Target, the VapC9 PIN-like domain-containing protein from Vulcanisaeta: MSEVMMKMKIECVVFDTSALLLMFTRGLRIIDQVIELVNSPIIPVVPYPILNELMKLSKLGRPGIARASGNALNYIISNFSIASATGSPDDSVVAVSREYGCIAVTCDMKLLKRLRQMDVRAIYLRASADRLESNFE

Starting nanobody, numbered sequentially along the chain: QVQLQESGGGLVQPGGSLRLSCAASGFTFDDDYMYWVRQAPEKGLEWVSTIRLRGGFPYYKDSVKGRFTVSRDNAKNTLYLQMNSLKPEDAAQYYCARSPGWGYEYVYRGQGTQVTVSS

Every structure and binding effect described here is a computational prediction, not a measurement.

## Round 1

Y33V, R52G and Y108G together give a far poorer predicted binder, so the starting design remains the parent sequence. In the parent, Y33 in CDR1 lies against target I43 and P44, R52 in CDR2 hydrogen-bonds to the target backbone at I77, S78 and F80, and Y108 in CDR3 covers target E3 and M5. The variant cannot be placed reliably, leaving the cost of each smaller side chain unknown.

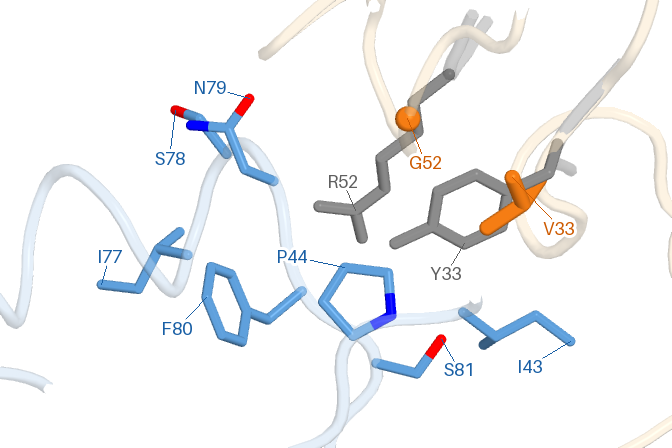
Y33V and R52G near target I43, P44 and I77 to S81, with old side chains gray, new ones orange and target residues blue. Dashes in these pictures mark polar contacts in a single prediction; the text goes by what most predictions agree on, which may be fewer bonds.

## Round 2

With R52K, G55H and Y108N, the modelled interaction is essentially unchanged, and the parent stays. K52 retains only the hydrogen bond to the target's F80 backbone. H55 in CDR2 now leans on target S78, and N108 hydrogen-bonds to target E3 while still touching M5, so gains may offset losses.

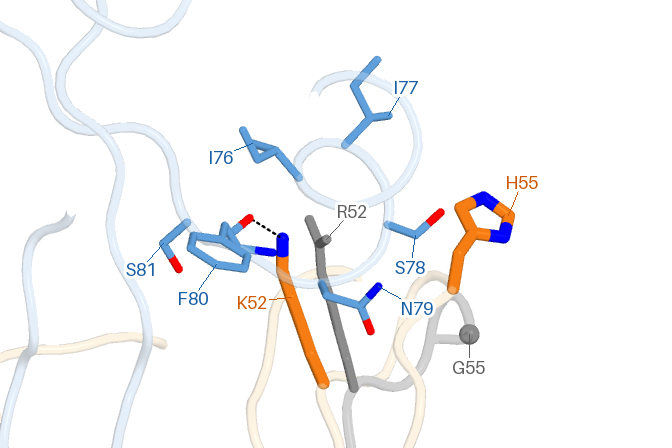
R52K and G55H beside target I76 to S81.

## Round 3

R52K alone is computed to be neutral and is not kept. Lysine preserves the positive charge and the bond to target F80, and rests against N79. Arginine's bonds to the target backbone at I77 and S78 therefore appear dispensable.

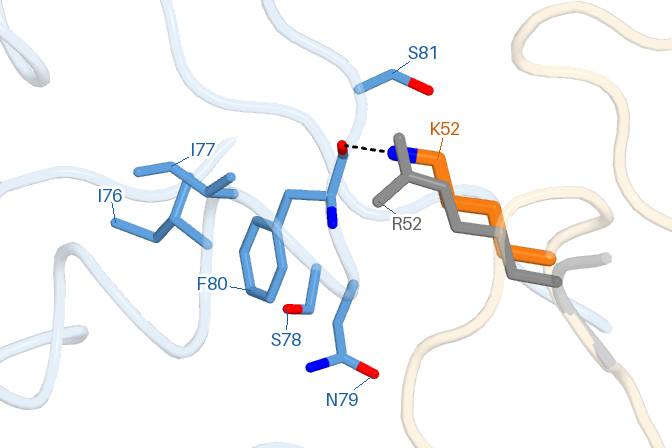
R52K with the target segment I76 to S81.

## Round 4

G56S, R98W and Y108M leave predicted binding about level, and none is adopted. In CDR3, W98 gives up the salt bridge to target E3 without finding a stable replacement, while M108 covers target E3 and M5 as tyrosine does. S56 in CDR2 only grazes target S78. The salt bridge seems inessential in this combination.

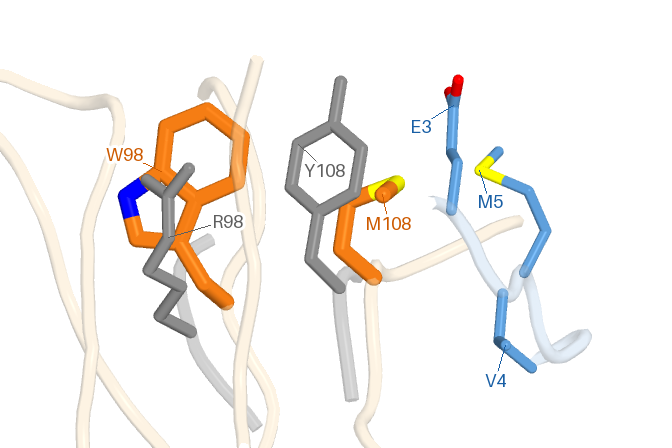
Y108M and R98W near target E3, V4 and M5.

## Round 5

F57M, Y106H and Y108Q make a comparable predicted binder, so the parent sequence stands. M57 in CDR2 loses the ring contact with target Y75, but its backbone still bonds to N79. H106 in CDR3 shifts from target M5 to M6 and K7, and Q108 keeps M5 but lets go of E3.

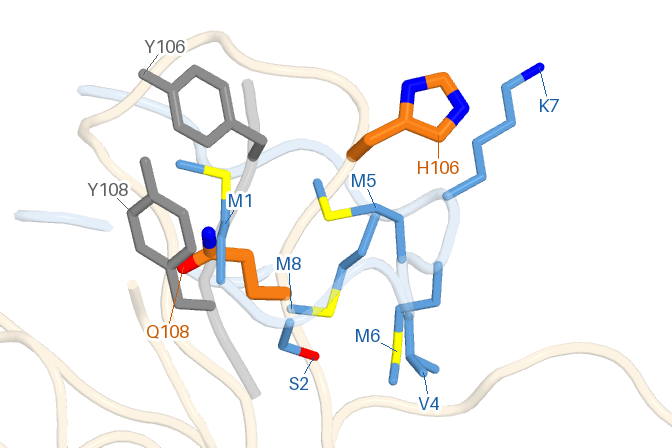
Y106H and Y108Q along the target's N-terminal residues, including V4 to M8.

## Round 6

Y35R, W102V and E105M are computed to be strongly unfavorable and are dropped. In the parent, Y35 in CDR1 touches target I10, and the backbone of CDR3 residue E105 pairs with target M8. Binder W102 occupies a largely hydrophobic target patch formed by C12, I43, V45, A83 and Y100. Added charge at 35 or lost bulk at 102 could be responsible, but the variant has no dependable bound model to tell them apart.

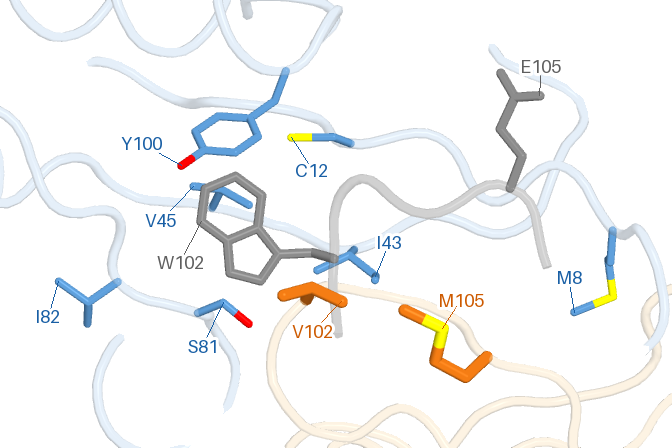
W102V and E105M laid onto the parent's pose, near target M8, C12, I43, V45 and Y100.

## Round 7

G56D gives a better predicted binder and enters the parent sequence. Glycine only brushes target S78 and N79, whereas D56 hydrogen-bonds through its backbone to N79. Nearby, binder R52 and R54 gain bonds to the target backbone at N79 and I77 respectively, while binder F57 loses its bond to N79. Aspartate is less flexible than glycine and may help by settling CDR2 against the end of this target helix.

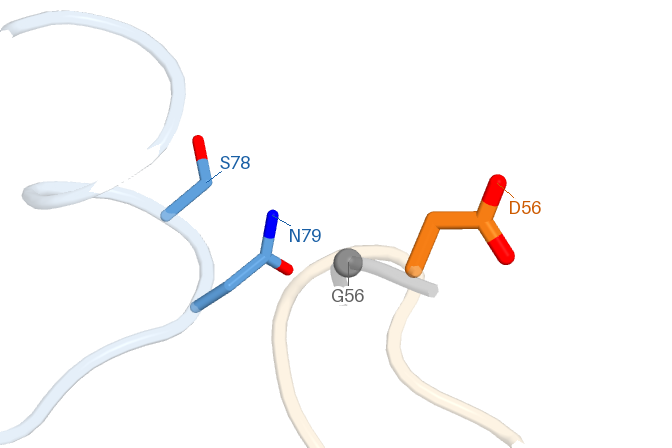
G56D beside target S78 and N79.

## Round 8

With R52L, W102I and V107L, the modelled interaction gets stronger, and all three are carried forward. L52 trades hydrogen bonds for close contact with target P44 and N79. The smaller I102 still reaches target C12, V45 and Y100. L107 in CDR3 adds backbone pairing with target M8 and extends to P41, and binder Y33 gains hydrogen bonds to target S81. Aliphatic side chains plausibly suit these mostly nonpolar surfaces, though no single mutation can take the credit.

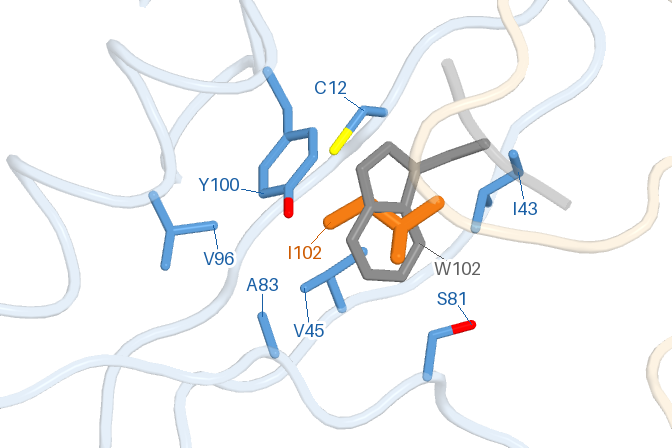
W102I among target C12, I43, V45 and Y100.

## Round 9

F57T, S99L and Y106V produce a poorer predicted binder and are set aside. T57 hydrogen-bonds to target N79 but leaves Y75, and V106 keeps target M5 while exchanging M8 and K9 for K7. L99 in CDR3 makes fuller contact with target I10 and I43 than serine does. Losing the aromatic rings may outweigh that gain, or leucine itself may fit poorly.

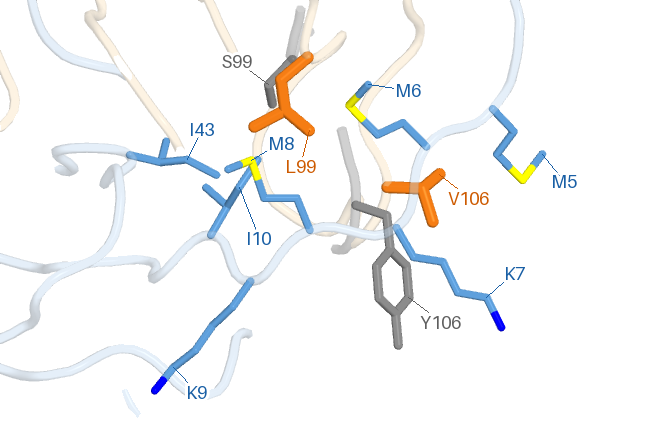
Y106V and S99L near target M5 to I10 and I43.

## Round 10

F57Y makes no appreciable difference to predicted binding, and phenylalanine stays. Either ring sits against target Y75 and N79, and the added hydroxyl finds no hydrogen-bond partner on the target.

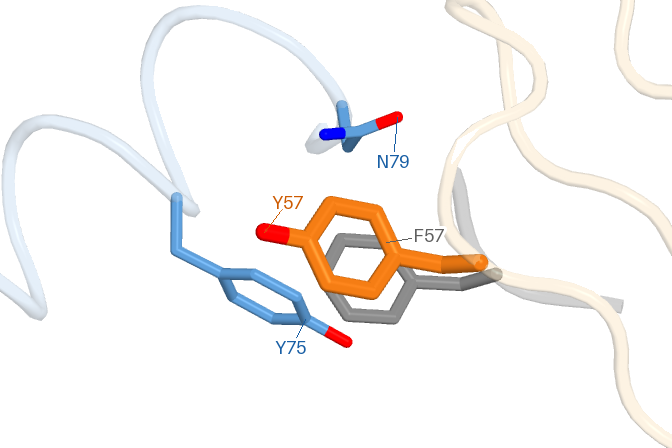
F57Y beside target Y75 and N79.

## Round 11

Under Y35F, L107D and Y108F, the modelled interaction gets much weaker, and the parent is retained. No trustworthy complex emerges, so any explanation rests on the parent, where L107 nestles among target M6, M8, I10 and P41. Burying a carboxylate there would probably be costly. Y35F also removes the hydroxyl that bonds to the target's I42 backbone, while Y108F preserves the ring that meets target E3 and M5.

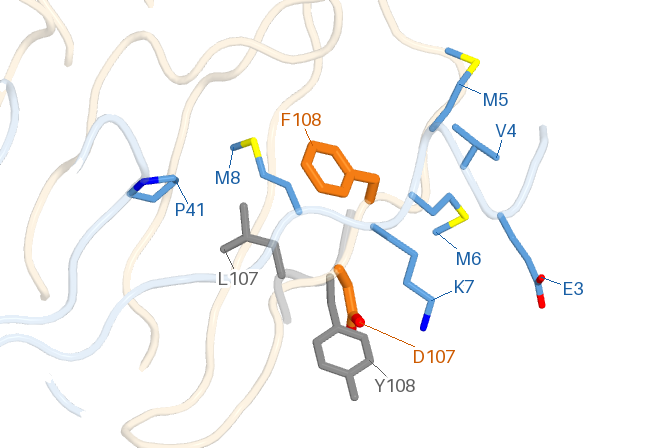
L107D and Y108F with target E3 to M8 and P41.

## Round 12

The combination of L53K, S99P and E105D is computed to be favorable and becomes the new parent sequence. K53 in CDR2 touches target N79 as leucine does, and P99 rests on target I43, which serine scarcely reaches. The backbone pairing of binder position 105 moves from target I10 to M8, and binder Y106 now pairs with M8 too. Proline may stiffen CDR3 in a shape suited to this target strand, but its effect is not isolated.

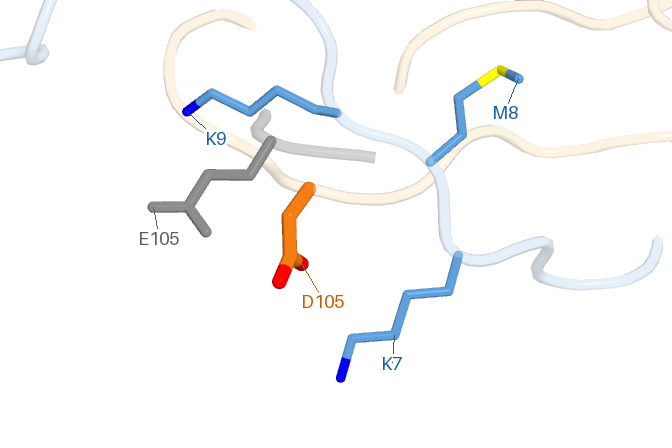
E105D next to target K7, M8 and K9.

## Round 13

On the new parent, F57Y is again computed to be neutral and is not adopted. Tyrosine touches target N79 as well as Y75, but the extra contact brings no evident benefit.

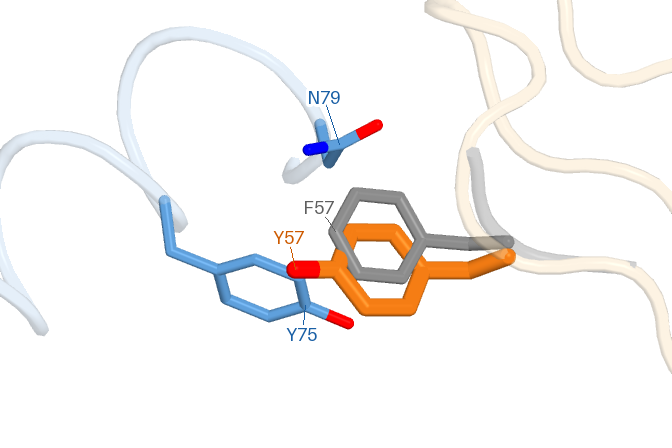
F57Y with target Y75 and N79.

## Round 14

Y106E alone yields a poorer predicted binder, so tyrosine stays. Glutamate keeps both the contact with target M5 and the backbone bond to M8, although neighboring binder L107 loses its packing against target M6. The contacts explain little here, but an aromatic ring is plausibly a better partner for methionine than a charged group is.

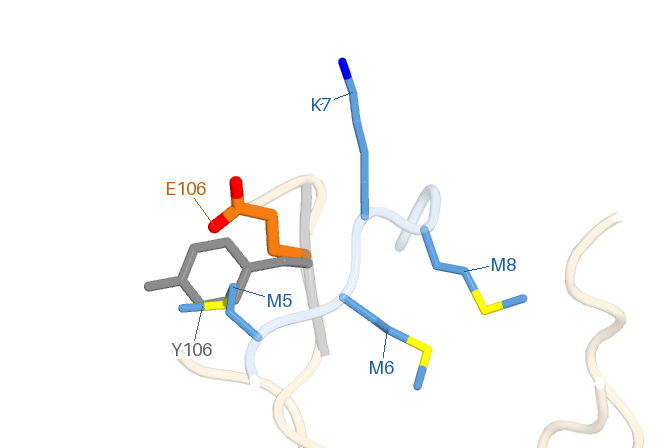
Y106E along target M5 to M8.

## Round 15

F57Y, Y104S and Y106E are computed to be unfavorable and are discarded. Y57 meets target Y75 and N79, and CDR3 position 104 only skims target I10 with either side chain. E106 stays on target M5 but loses its backbone bond to M8. Given the single mutations in rounds 13 and 14, Y106E is the likeliest cause.

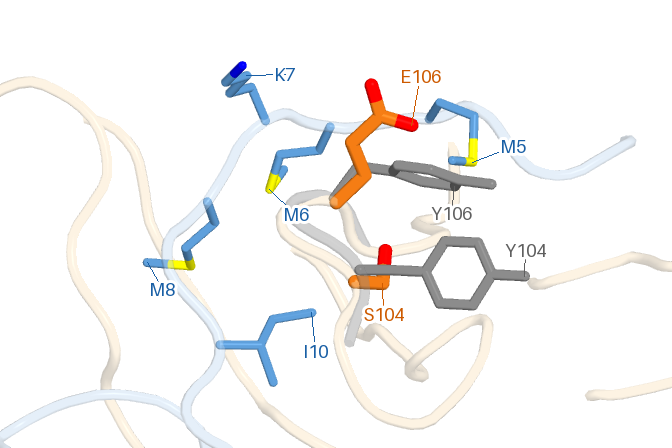
Y106E and Y104S near target M5 to M8 and I10.

## Round 16

With Y108L, the modelled interaction holds steady, and the parent is unchanged. Leucine covers target E3 and M5 as tyrosine does, suggesting that this position does not need an aromatic ring.

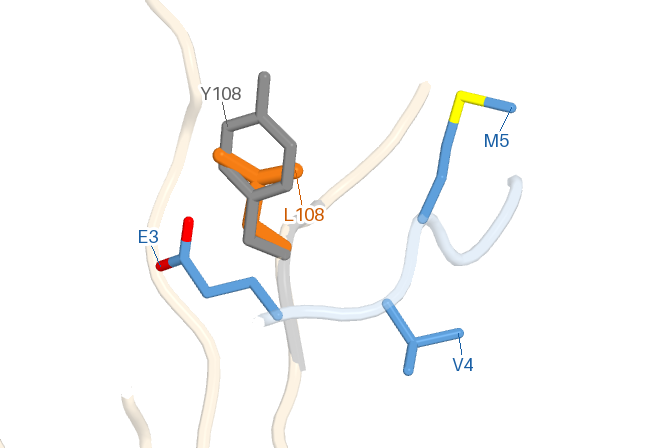
Y108L beside target E3, V4 and M5.

## Round 17

Y33P, F57Y and Y106E make a far poorer predicted binder and are not kept. Y33 lies across target I43 and P44 and hydrogen-bonds to N79 and S81, whereas proline makes only glancing contact with target I42 and I43. Y57 keeps target Y75, and E106 again loses its bond to target M8. The drop is larger than in round 15, which shares F57Y and Y106E, pointing to Y33P as the added cost.

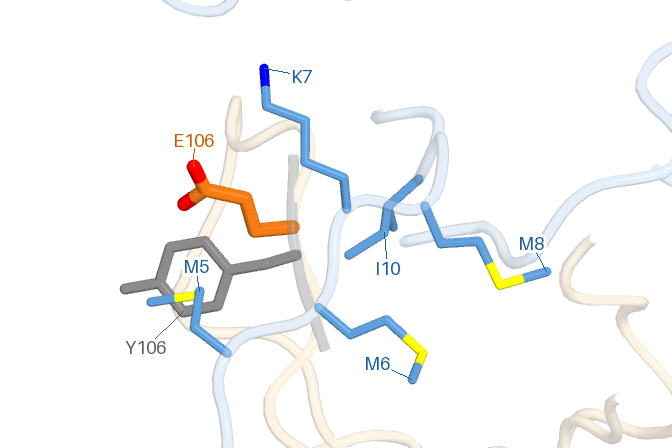
Y106E with target M5 to M8 and I10.

## Round 18

L52R, K53L and L107V restore starting residues, and the modelled interaction gets much weaker, so the parent sequence stands. R52 bonds to the target backbone at I77 and F80 but leaves P44, and L53 loses its hold on target N79. V107 retains leucine's partners, yet binder Y35 moves from target P41 and I42 toward M8 and I10. The contacts do not single out a cause, though the result agrees with round 8 in favoring L52 and L107 as a pair.

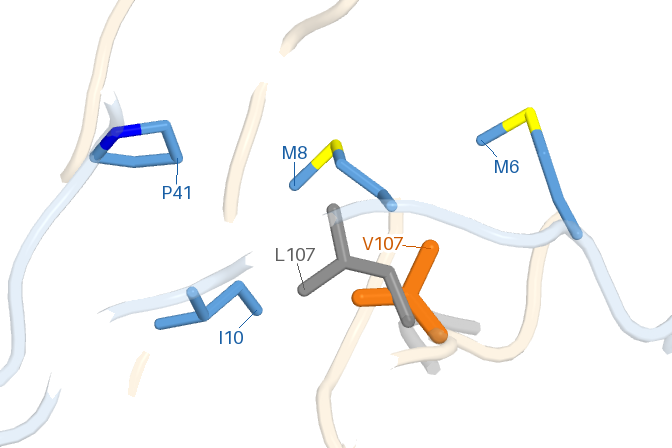
L107V among target M6, M8, I10 and P41.

## Final design

The best design is the parent sequence from round 12, a far better predicted binder than the start, with a confidently modelled interface. It carries R52L, L53K, G56D, S99P, W102I, E105D and V107L.

Final sequence: QVQLQESGGGLVQPGGSLRLSCAASGFTFDDDYMYWVRQAPEKGLEWVSTILKRGDFPYYKDSVKGRFTVSRDNAKNTLYLQMNSLKPEDAAQYYCARPPGIGYDYLYRGQGTQVTVSS

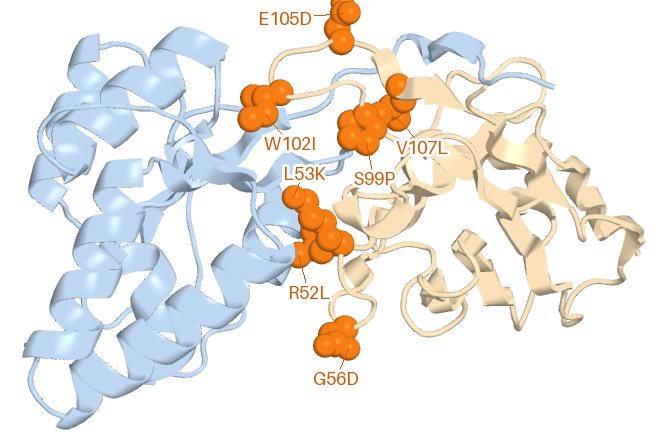
The whole final complex, with the target pale blue, the binder pale orange and side chains that differ from the start as orange spheres.

## What the predictions favor

Along the target's N-terminal strand, the predictions favor backbone pairing of binder D105, Y106, L107 and R109 with target M8, M6 and V4, backed by nonpolar contact. Tyrosine suits binder position 106 against target M5, and leucine suits 107 among target M6, M8 and I10. Binder P99 and I102 cover the hydrophobic patch around target I43, although each is favored only as part of a combination.

In CDR1, the models favor tyrosines at 33 and 35, whose rings cover target P41, I43 and P44 while their hydroxyls reach the target backbone. In CDR2, they favor aspartate over glycine at 56, the only gain traced to a single mutation, alongside L52 and K53 near target N79. Framework W47 and Y59 cover target I35 but are untested.

Binder position 108 tolerates varied side chains, and 57 accepts phenylalanine or tyrosine. The predictions argue against glutamate at 106 and, on the evidence of combined mutations, against small side chains at 33, losing tyrosine at 35, or placing a charge at 107.